The target was the phosphotransferase system EIIB component type 2/3 domain-containing protein from Exiguobacterium.

Target sequence: MKRLKIGFVCDSGLVGSVLGANVLRKRLRQEQLQVDVQSYRLKEVPTEIHLIVGPEKIVRQVMGVTDYRVCIVNHLLSEAAYDEVITVLRKELIKVD

Starting minibinder, 94 residues: NNESGYSVEEFAEELVDAFAQAIMMAQGNPKAIRNAVDSMLSLLDEYGFSAEKPITEKVGRRVLRIYAAGGTDAQARRALRRFRKRFLESVRAR

Predicted structure:
Amino acid sequence: MKRLKIGFVCDSGLVGSVLGANVLRKRLRQEQLQVDVQSYRLKEVPTEIHLIVGPEKIVRQVMGVTDYRVCIVNHLLSEAAYDEVITVLRKELIKVD
Amino acid sequence: NNESGYSVEEFAEELVDAFAQAIMMAQGNPKAIRNAVDSMLSLLDEYGFSAEKPITEKVGRRVLRIYAAGGTDAQARRALRRFRKRFLESVRAR
Repeated sequence: MKRLKIGFVCDSGLVGSVLGANVLRKRLRQEQLQVDVQSYRLKEVPTEIHLIVGPEKIVRQVMGVTDYRVCIVNHLLSEAAYDEVITVLRKELIKVD
Repeated sequence: NNESGYSVEEFAEELVDAFAQAIMMAQGNPKAIRNAVDSMLSLLDEYGFSAEKPITEKVGRRVLRIYAAGGTDAQARRALRRFRKRFLESVRAR
């Protein structure tokens, strides 16, 4: 099974990206989802990443530029802010490529 | 009784731990360390921890001095551990 990979980006720089990725990883463990989360600076996101998560200001910079799917999360420290991410992941886990 | 969401102290712990991780990911690179400090200072302002900015700036300078003197990751981690204690003590004192 191909493992889904999330790229976390933040306009607050690397600390924000690490912080958000850690909160998302905690939420994923609670949901019992085994998904890779890696923190990136926007210009360094690998093409193999299919889902980009981050605040609207930074995520909008990649919208329409590549085939990335995106989820906007503006409240990085709220686990509930990641509800949409969980919904997207469950839909992707059902779909087989 | 449990708390819904993050308490101020729990949030401060996540923030300072993310900072320490970002500093260690810089692997002694001065520009990357300065970028991590600036990122932290911005988050401190955004989330209401402006009182903790001076000790954050101090540890940033300390880590830069450690690596400039040929110091080790272990020395940097010790400085960051002491910073973590001071940071959380500052948050609790409010």

Every structure and outcome here was computed rather than measured, with each swap judged by its predicted effect on the interface.

## Round 1: Position 15

Leu15→Ala, in the binder's first helix, ranked lower than the starting sequence and was dropped. The leucine had only grazed target Leu19, and the alanine variant could not be placed reliably on the target. So light a contact hardly explains the decline, though leucine may have helped support the binder's fold.

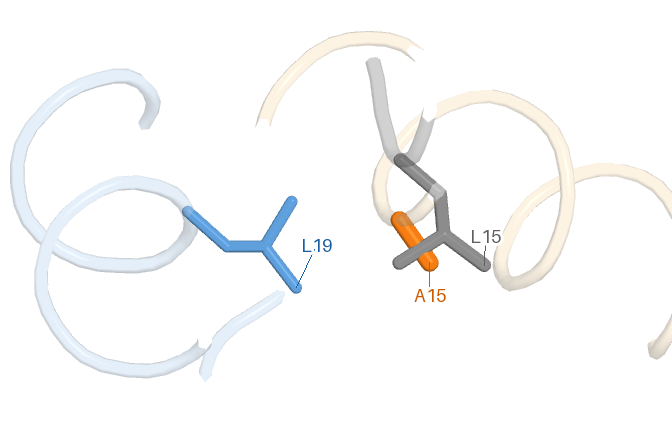
Leu15→Ala beside target Leu19, with the old side chain in gray, the new one in orange and the target in blue. Throughout, dashed lines are the polar contacts of just the one model drawn; the text goes by what most predictions agree on, which may be fewer bonds.

## Round 2: Positions 11 and 14

Phe11→Gln/Glu14→Lys gave a far better predicted binder, which became the parent sequence. In the first helix, Gln11 kept phenylalanine's packing against target Leu77. Glu14 had merely brushed target Leu19, whereas Lys14 reached Leu77, despite bringing its positive charge near target Lys26.

Elsewhere, binder Leu15 settled against Leu77, binder Tyr47 hydrogen-bonded to the backbone of target Leu76, and binder Ser4 formed a backbone-to-backbone hydrogen bond with target Glu79. A closer fit along this stretch probably helped, but neither swap can be credited alone.

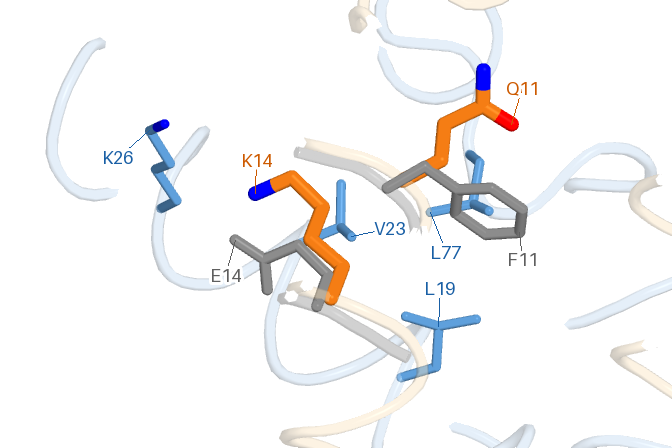
Phe11→Gln/Glu14→Lys with target Leu19, Val23, Lys26 and Leu77.

## Round 3: Positions 11 and 43

With Gln11→Phe/Leu43→Lys, predicted affinity was far lower, and the parent sequence stayed. The restored Phe11 still met target Leu77, but binder Tyr6 and Lys14 lost their hold on it, and Ser4's backbone bond disappeared. In the second helix, Leu43 had rested on target Ser12 and Val15, while lysine only skimmed Val15 and its surroundings. A charge may be unwelcome beside that valine, although the reversal at position 11 could also have mattered.

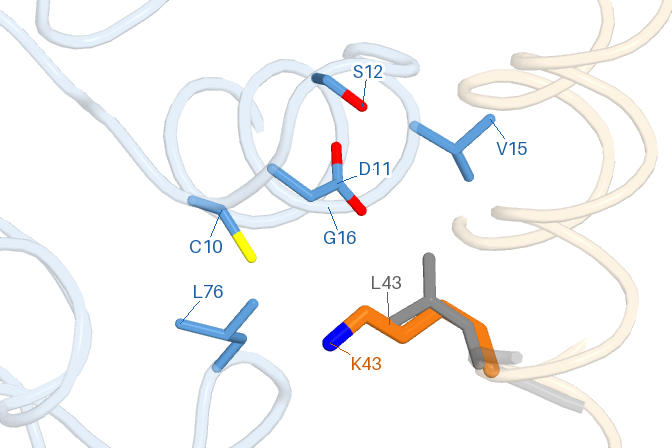
Leu43→Lys among target Cys10, Asp11, Ser12, Val15, Gly16 and Leu76.

## Round 4: Position 25

Met25→Tyr ranked about level with the parent sequence and was not kept. Both side chains reached from the first helix to target Leu14 and Val18, suggesting that a ring covered this hydrophobic patch about as well as a flexible chain.

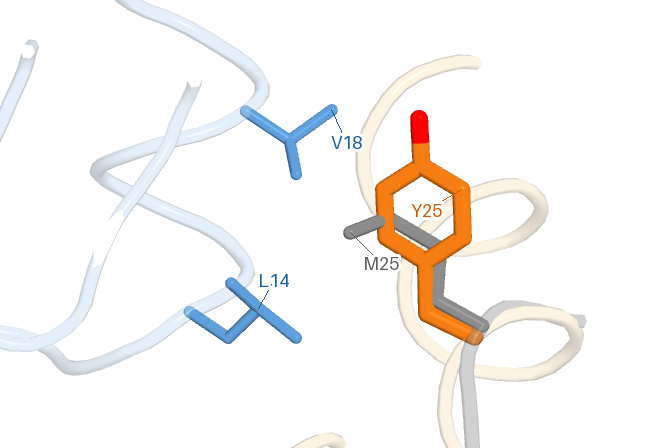
Met25→Tyr with target Leu14 and Val18.

## Round 5: Position 46

Glu46→Gln left predicted affinity essentially unchanged, so glutamate stayed. Either residue at this second-helix position made only glancing contact with target Ser12 and Asn74. The negative charge apparently mattered little at the rim of the interface.

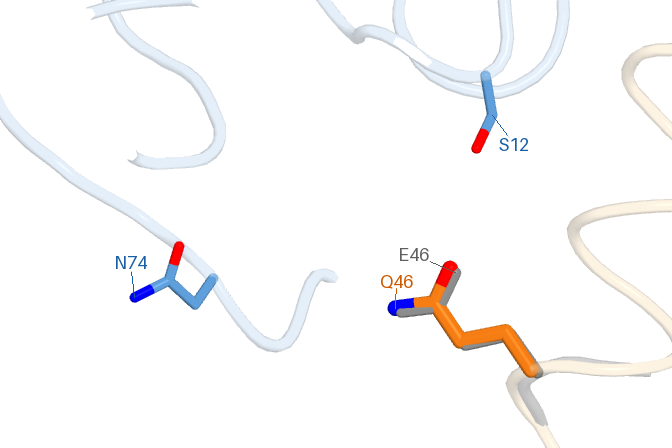
Glu46→Gln near target Ser12 and Asn74.

## Round 6: Position 32

Ala32→His ranked higher and was carried forward. Alanine had made no lasting target contact from its place in the second helix. The larger, polar histidine both packed against target Arg41 and hydrogen-bonded to it, plausibly helping by extending the interface. Meanwhile, binder Ser39 traded a hydrogen bond to the backbone of target Ser12 for one to target Asp11.

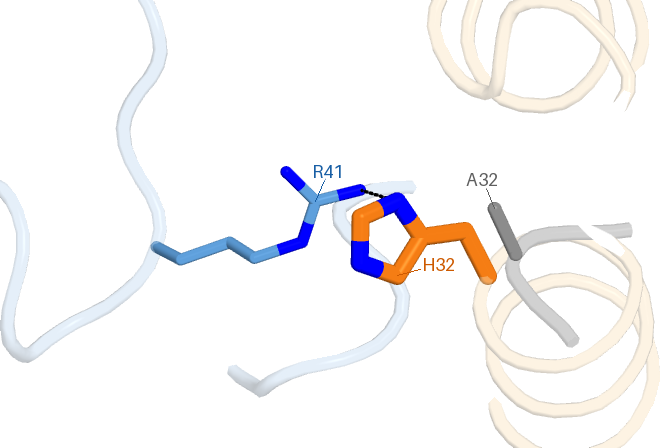
Ala32→His beside target Arg41.

## Round 7: Position 15

Leu15→Met made a comparable predicted binder, and the parent sequence kept leucine. Both residues lay against target Leu77. Together with the earlier alanine result, this suggests that the position needed hydrophobic bulk more than one exact shape.

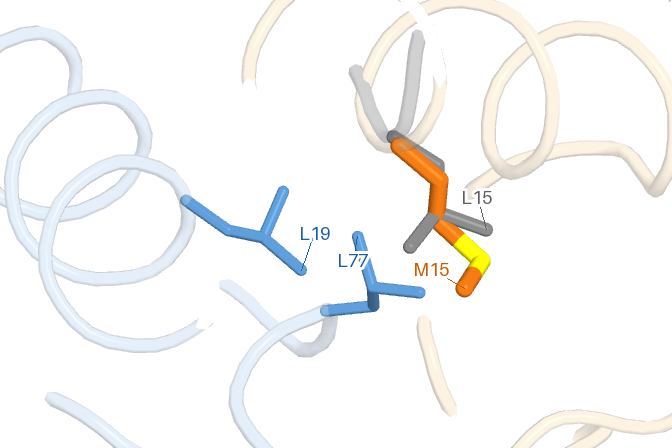
Leu15→Met with target Leu19 and Leu77.

## Round 8: Positions 4 and 14

Ser4→Thr/Lys14→Phe raised predicted affinity, and both swaps entered the parent sequence. Phe14 kept lysine's contact with target Leu77 and also spread across target Leu19, Asn22, Val23 and Lys26. Binder Tyr6 gained packing on Val23 and Lys26 too.

In the binder's opening loop, Thr4 gave up serine's hydrogen bonds to the backbones of target Leu77 and Glu79, and just grazed the latter. Covering a largely hydrophobic surface while removing a like-charge pairing makes Phe14 the likelier contributor, but it was never tested alone.

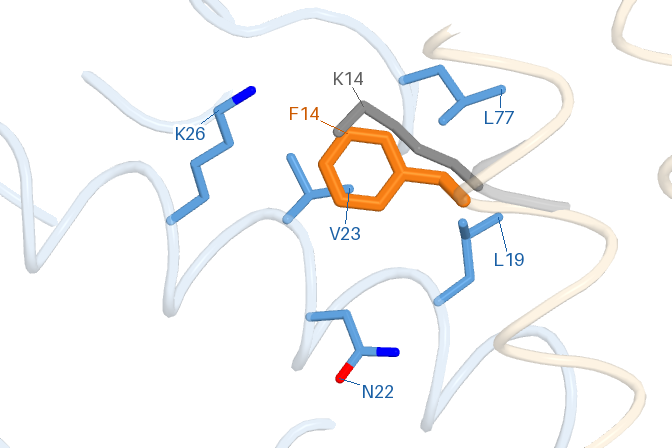
Lys14→Phe with target Leu19, Asn22, Val23, Lys26 and Leu77.

## Round 9: Positions 6 and 39

Tyr6→Leu/Ser39→Tyr ranked about the same and was set aside. In the opening loop, Leu6 retained tyrosine's contacts with target Lys26, Leu77 and Glu79 but missed Val23. In the second helix, Tyr39 replaced serine's hydrogen bond to target Asp11, and its packing on Gly13 and Val15, with packing on target Cys10, Asp11 and Gly16.

Among other shifts, binder Asn35 gained a hydrogen bond to target Ser12, while binder Phe14 and Leu43 slipped off Leu77 and Val15, respectively. The gains and losses may have balanced.

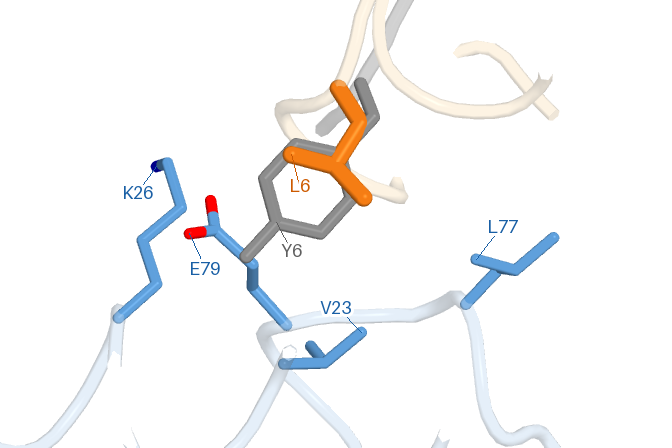
Tyr6→Leu with target Val23, Lys26, Leu77 and Glu79.

## Round 10: Position 6

After Tyr6→Phe, predicted affinity held steady, and tyrosine was retained. The ring still lay against target Val23, Leu77 and Glu79, though no longer against Lys26. Neither that contact nor the hydroxyl seemed essential.

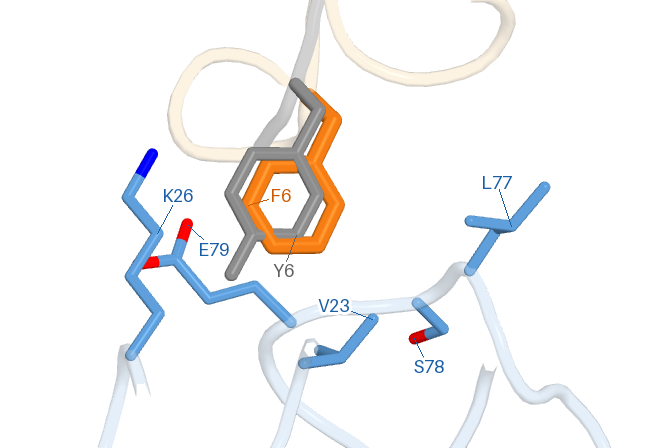
Tyr6→Phe with target Val23, Lys26, Leu77, Ser78 and Glu79.

## Round 11: Positions 18 and 39

Ala18→Met/Ser39→Lys produced a far poorer predicted binder and was discarded. Ala18, in the first helix, had sat against target Val18 and Leu19. Methionine added target Val15, but binder Phe19 and Ala22 lost that same valine, and Ala22 also lost target Leu14. Lys39 touched Val15 without serine's hydrogen bond to target Asp11. Methionine may have propped the helix away from the target, or lysine's charge may have suited the hydrophobic surface poorly.

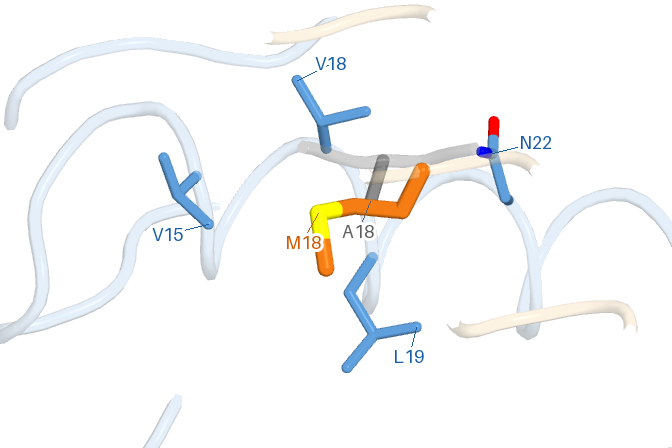
Ala18→Met with target Val15, Val18, Leu19 and Asn22.

## Round 12: Positions 10 and 47

Glu10→Tyr/Tyr47→Met ranked far lower, leaving the parent sequence in place. In the first helix, Glu10 had scarcely reached target Lys26, and Tyr10 found no consistent partner. In the second, Tyr47 had packed against target His75 and Leu77 and hydrogen-bonded to the Leu76 backbone. Methionine met target Leu19 and Leu77 but had no hydroxyl to make that bond. This loss is a plausible cause, though the swaps were not separated.

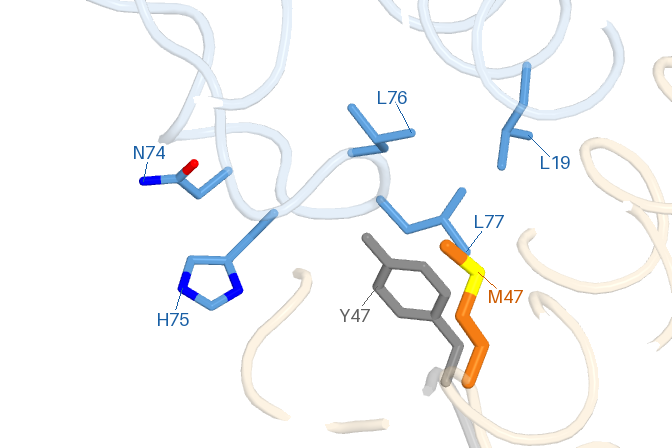
Tyr47→Met with target Leu19, Asn74, His75, Leu76 and Leu77.

## Round 13: Position 6

Tyr6→Leu, now on its own, made little difference to predicted affinity and was not adopted. Again leucine missed target Val23, and binder Phe14 lost contact with target Leu77. Comparison with round 9 implies that Ser39→Tyr had also been roughly neutral.

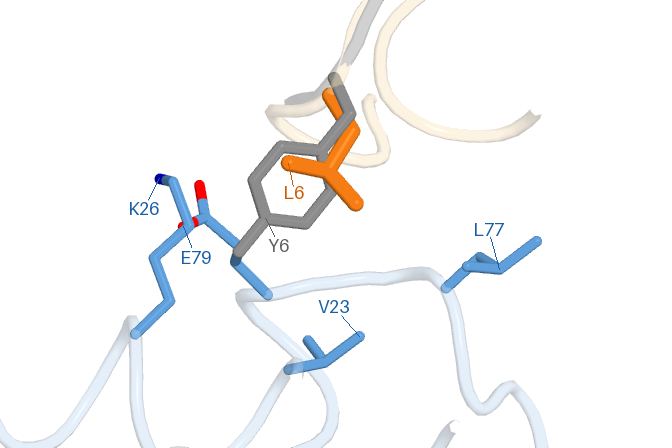
Tyr6→Leu beside target Val23, Lys26, Leu77 and Glu79.

## Round 14: Positions 11 and 36

For Gln11→Asp/Ala36→Gly, predicted affinity was much lower, and neither swap was kept. Asp11 still touched target Leu77, but put a charge against it. In the second helix, Ala36 had brushed target Gly13 and Val15, while glycine brushed only Val15. Binder Ser39 left target Asp11 and Gly13 to bond with the Ser12 backbone. Partly burying an acid and loosening a helix with glycine could each have contributed.

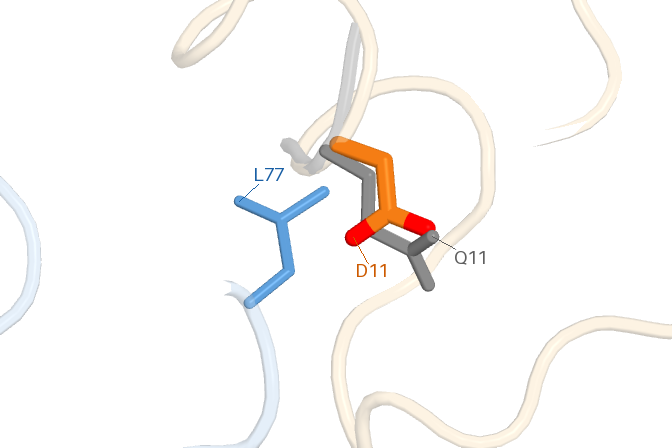
Gln11→Asp beside target Leu77.

## Round 15: Positions 32 and 72

His32→Phe/Thr72→Ser was a poorer predicted binder and went no further. His32 had leaned on target Arg41, whereas phenylalanine made no stable contact, and binder Ser39 lost its links to target Asp11 and Gly13. Position 72, in a binder loop, had no regular target partner before or after. That points toward the loss of histidine, without excluding an indirect effect from the loop.

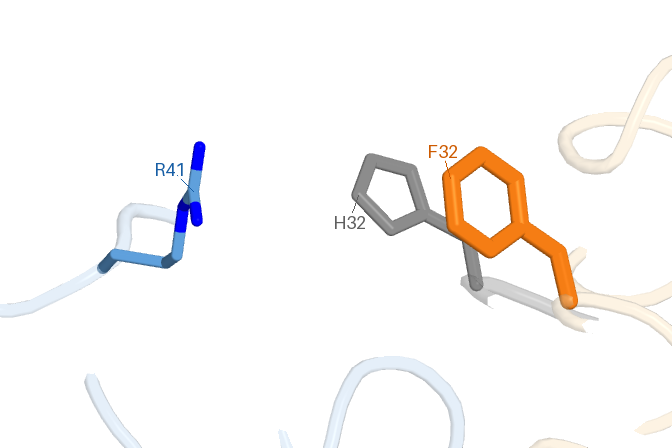
His32→Phe with target Arg41.

## Round 16: Position 18

Ala18→Arg ranked far below the parent sequence and was rejected. Alanine had fitted against target Val18 and Leu19, but the arginine variant had no dependable binding arrangement from which to read contacts. A long, charged side chain probably could not fit this close, hydrophobic spot.

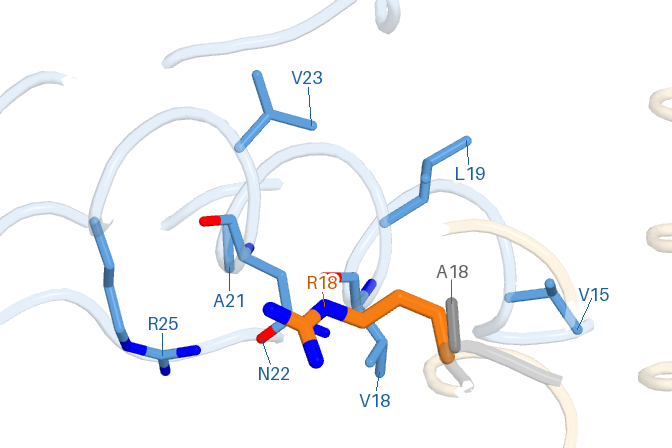
Ala18→Arg laid onto the parent sequence's pose, with target Val15, Val18, Leu19, Asn22 and their neighbors.

## What the predictions favored

The best design was the parent sequence from round 8, which ranked far above the start and had a confidently predicted interface. It carried Ser4→Thr/Phe11→Gln/Glu14→Phe/Ala32→His.

Final sequence: NNETGYSVEEQAEFLVDAFAQAIMMAQGNPKHIRNAVDSMLSLLDEYGFSAEKPITEKVGRRVLRIYAAGGTDAQARRALRRFRKRFLESVRAR

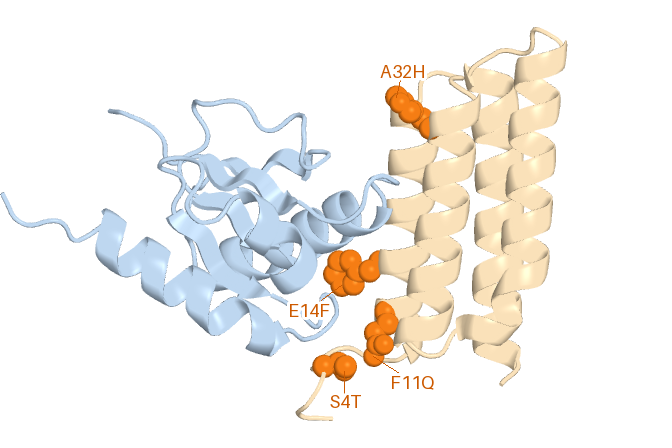
The final complex, with the target in pale blue, the binder in pale orange and side chains that differ from the start as orange spheres.

The predictions favored a binder that covered two largely hydrophobic areas. Target Leu77 was surrounded by binder Tyr6, a neutral Gln11, an aromatic Phe14, a bulky Leu15 and Tyr47, which also bonded to the neighboring backbone. Target Leu14, Val15, Val18 and Leu19 were covered by the binder's small Ala18 and Ala22 and its larger, nonpolar Phe19, Met25 and Leu43. Polar binder residues completed the interface, with Gln21, His32 and Ser39 meeting target Asn22, Arg41 and Asp11, respectively.

Binder positions 6, 15 and 25 accepted other sizable hydrophobic or aromatic side chains, 39 accepted tyrosine, and 46 did not need its charge. The predictions argued most directly against alanine at 15 and arginine at 18. Less certainly, because the swaps came in pairs, they favored keeping 18 small, avoiding aspartate at 11, glycine at 36 and lysine at 39 or 43, and preserving the polar rings of His32 and Tyr47.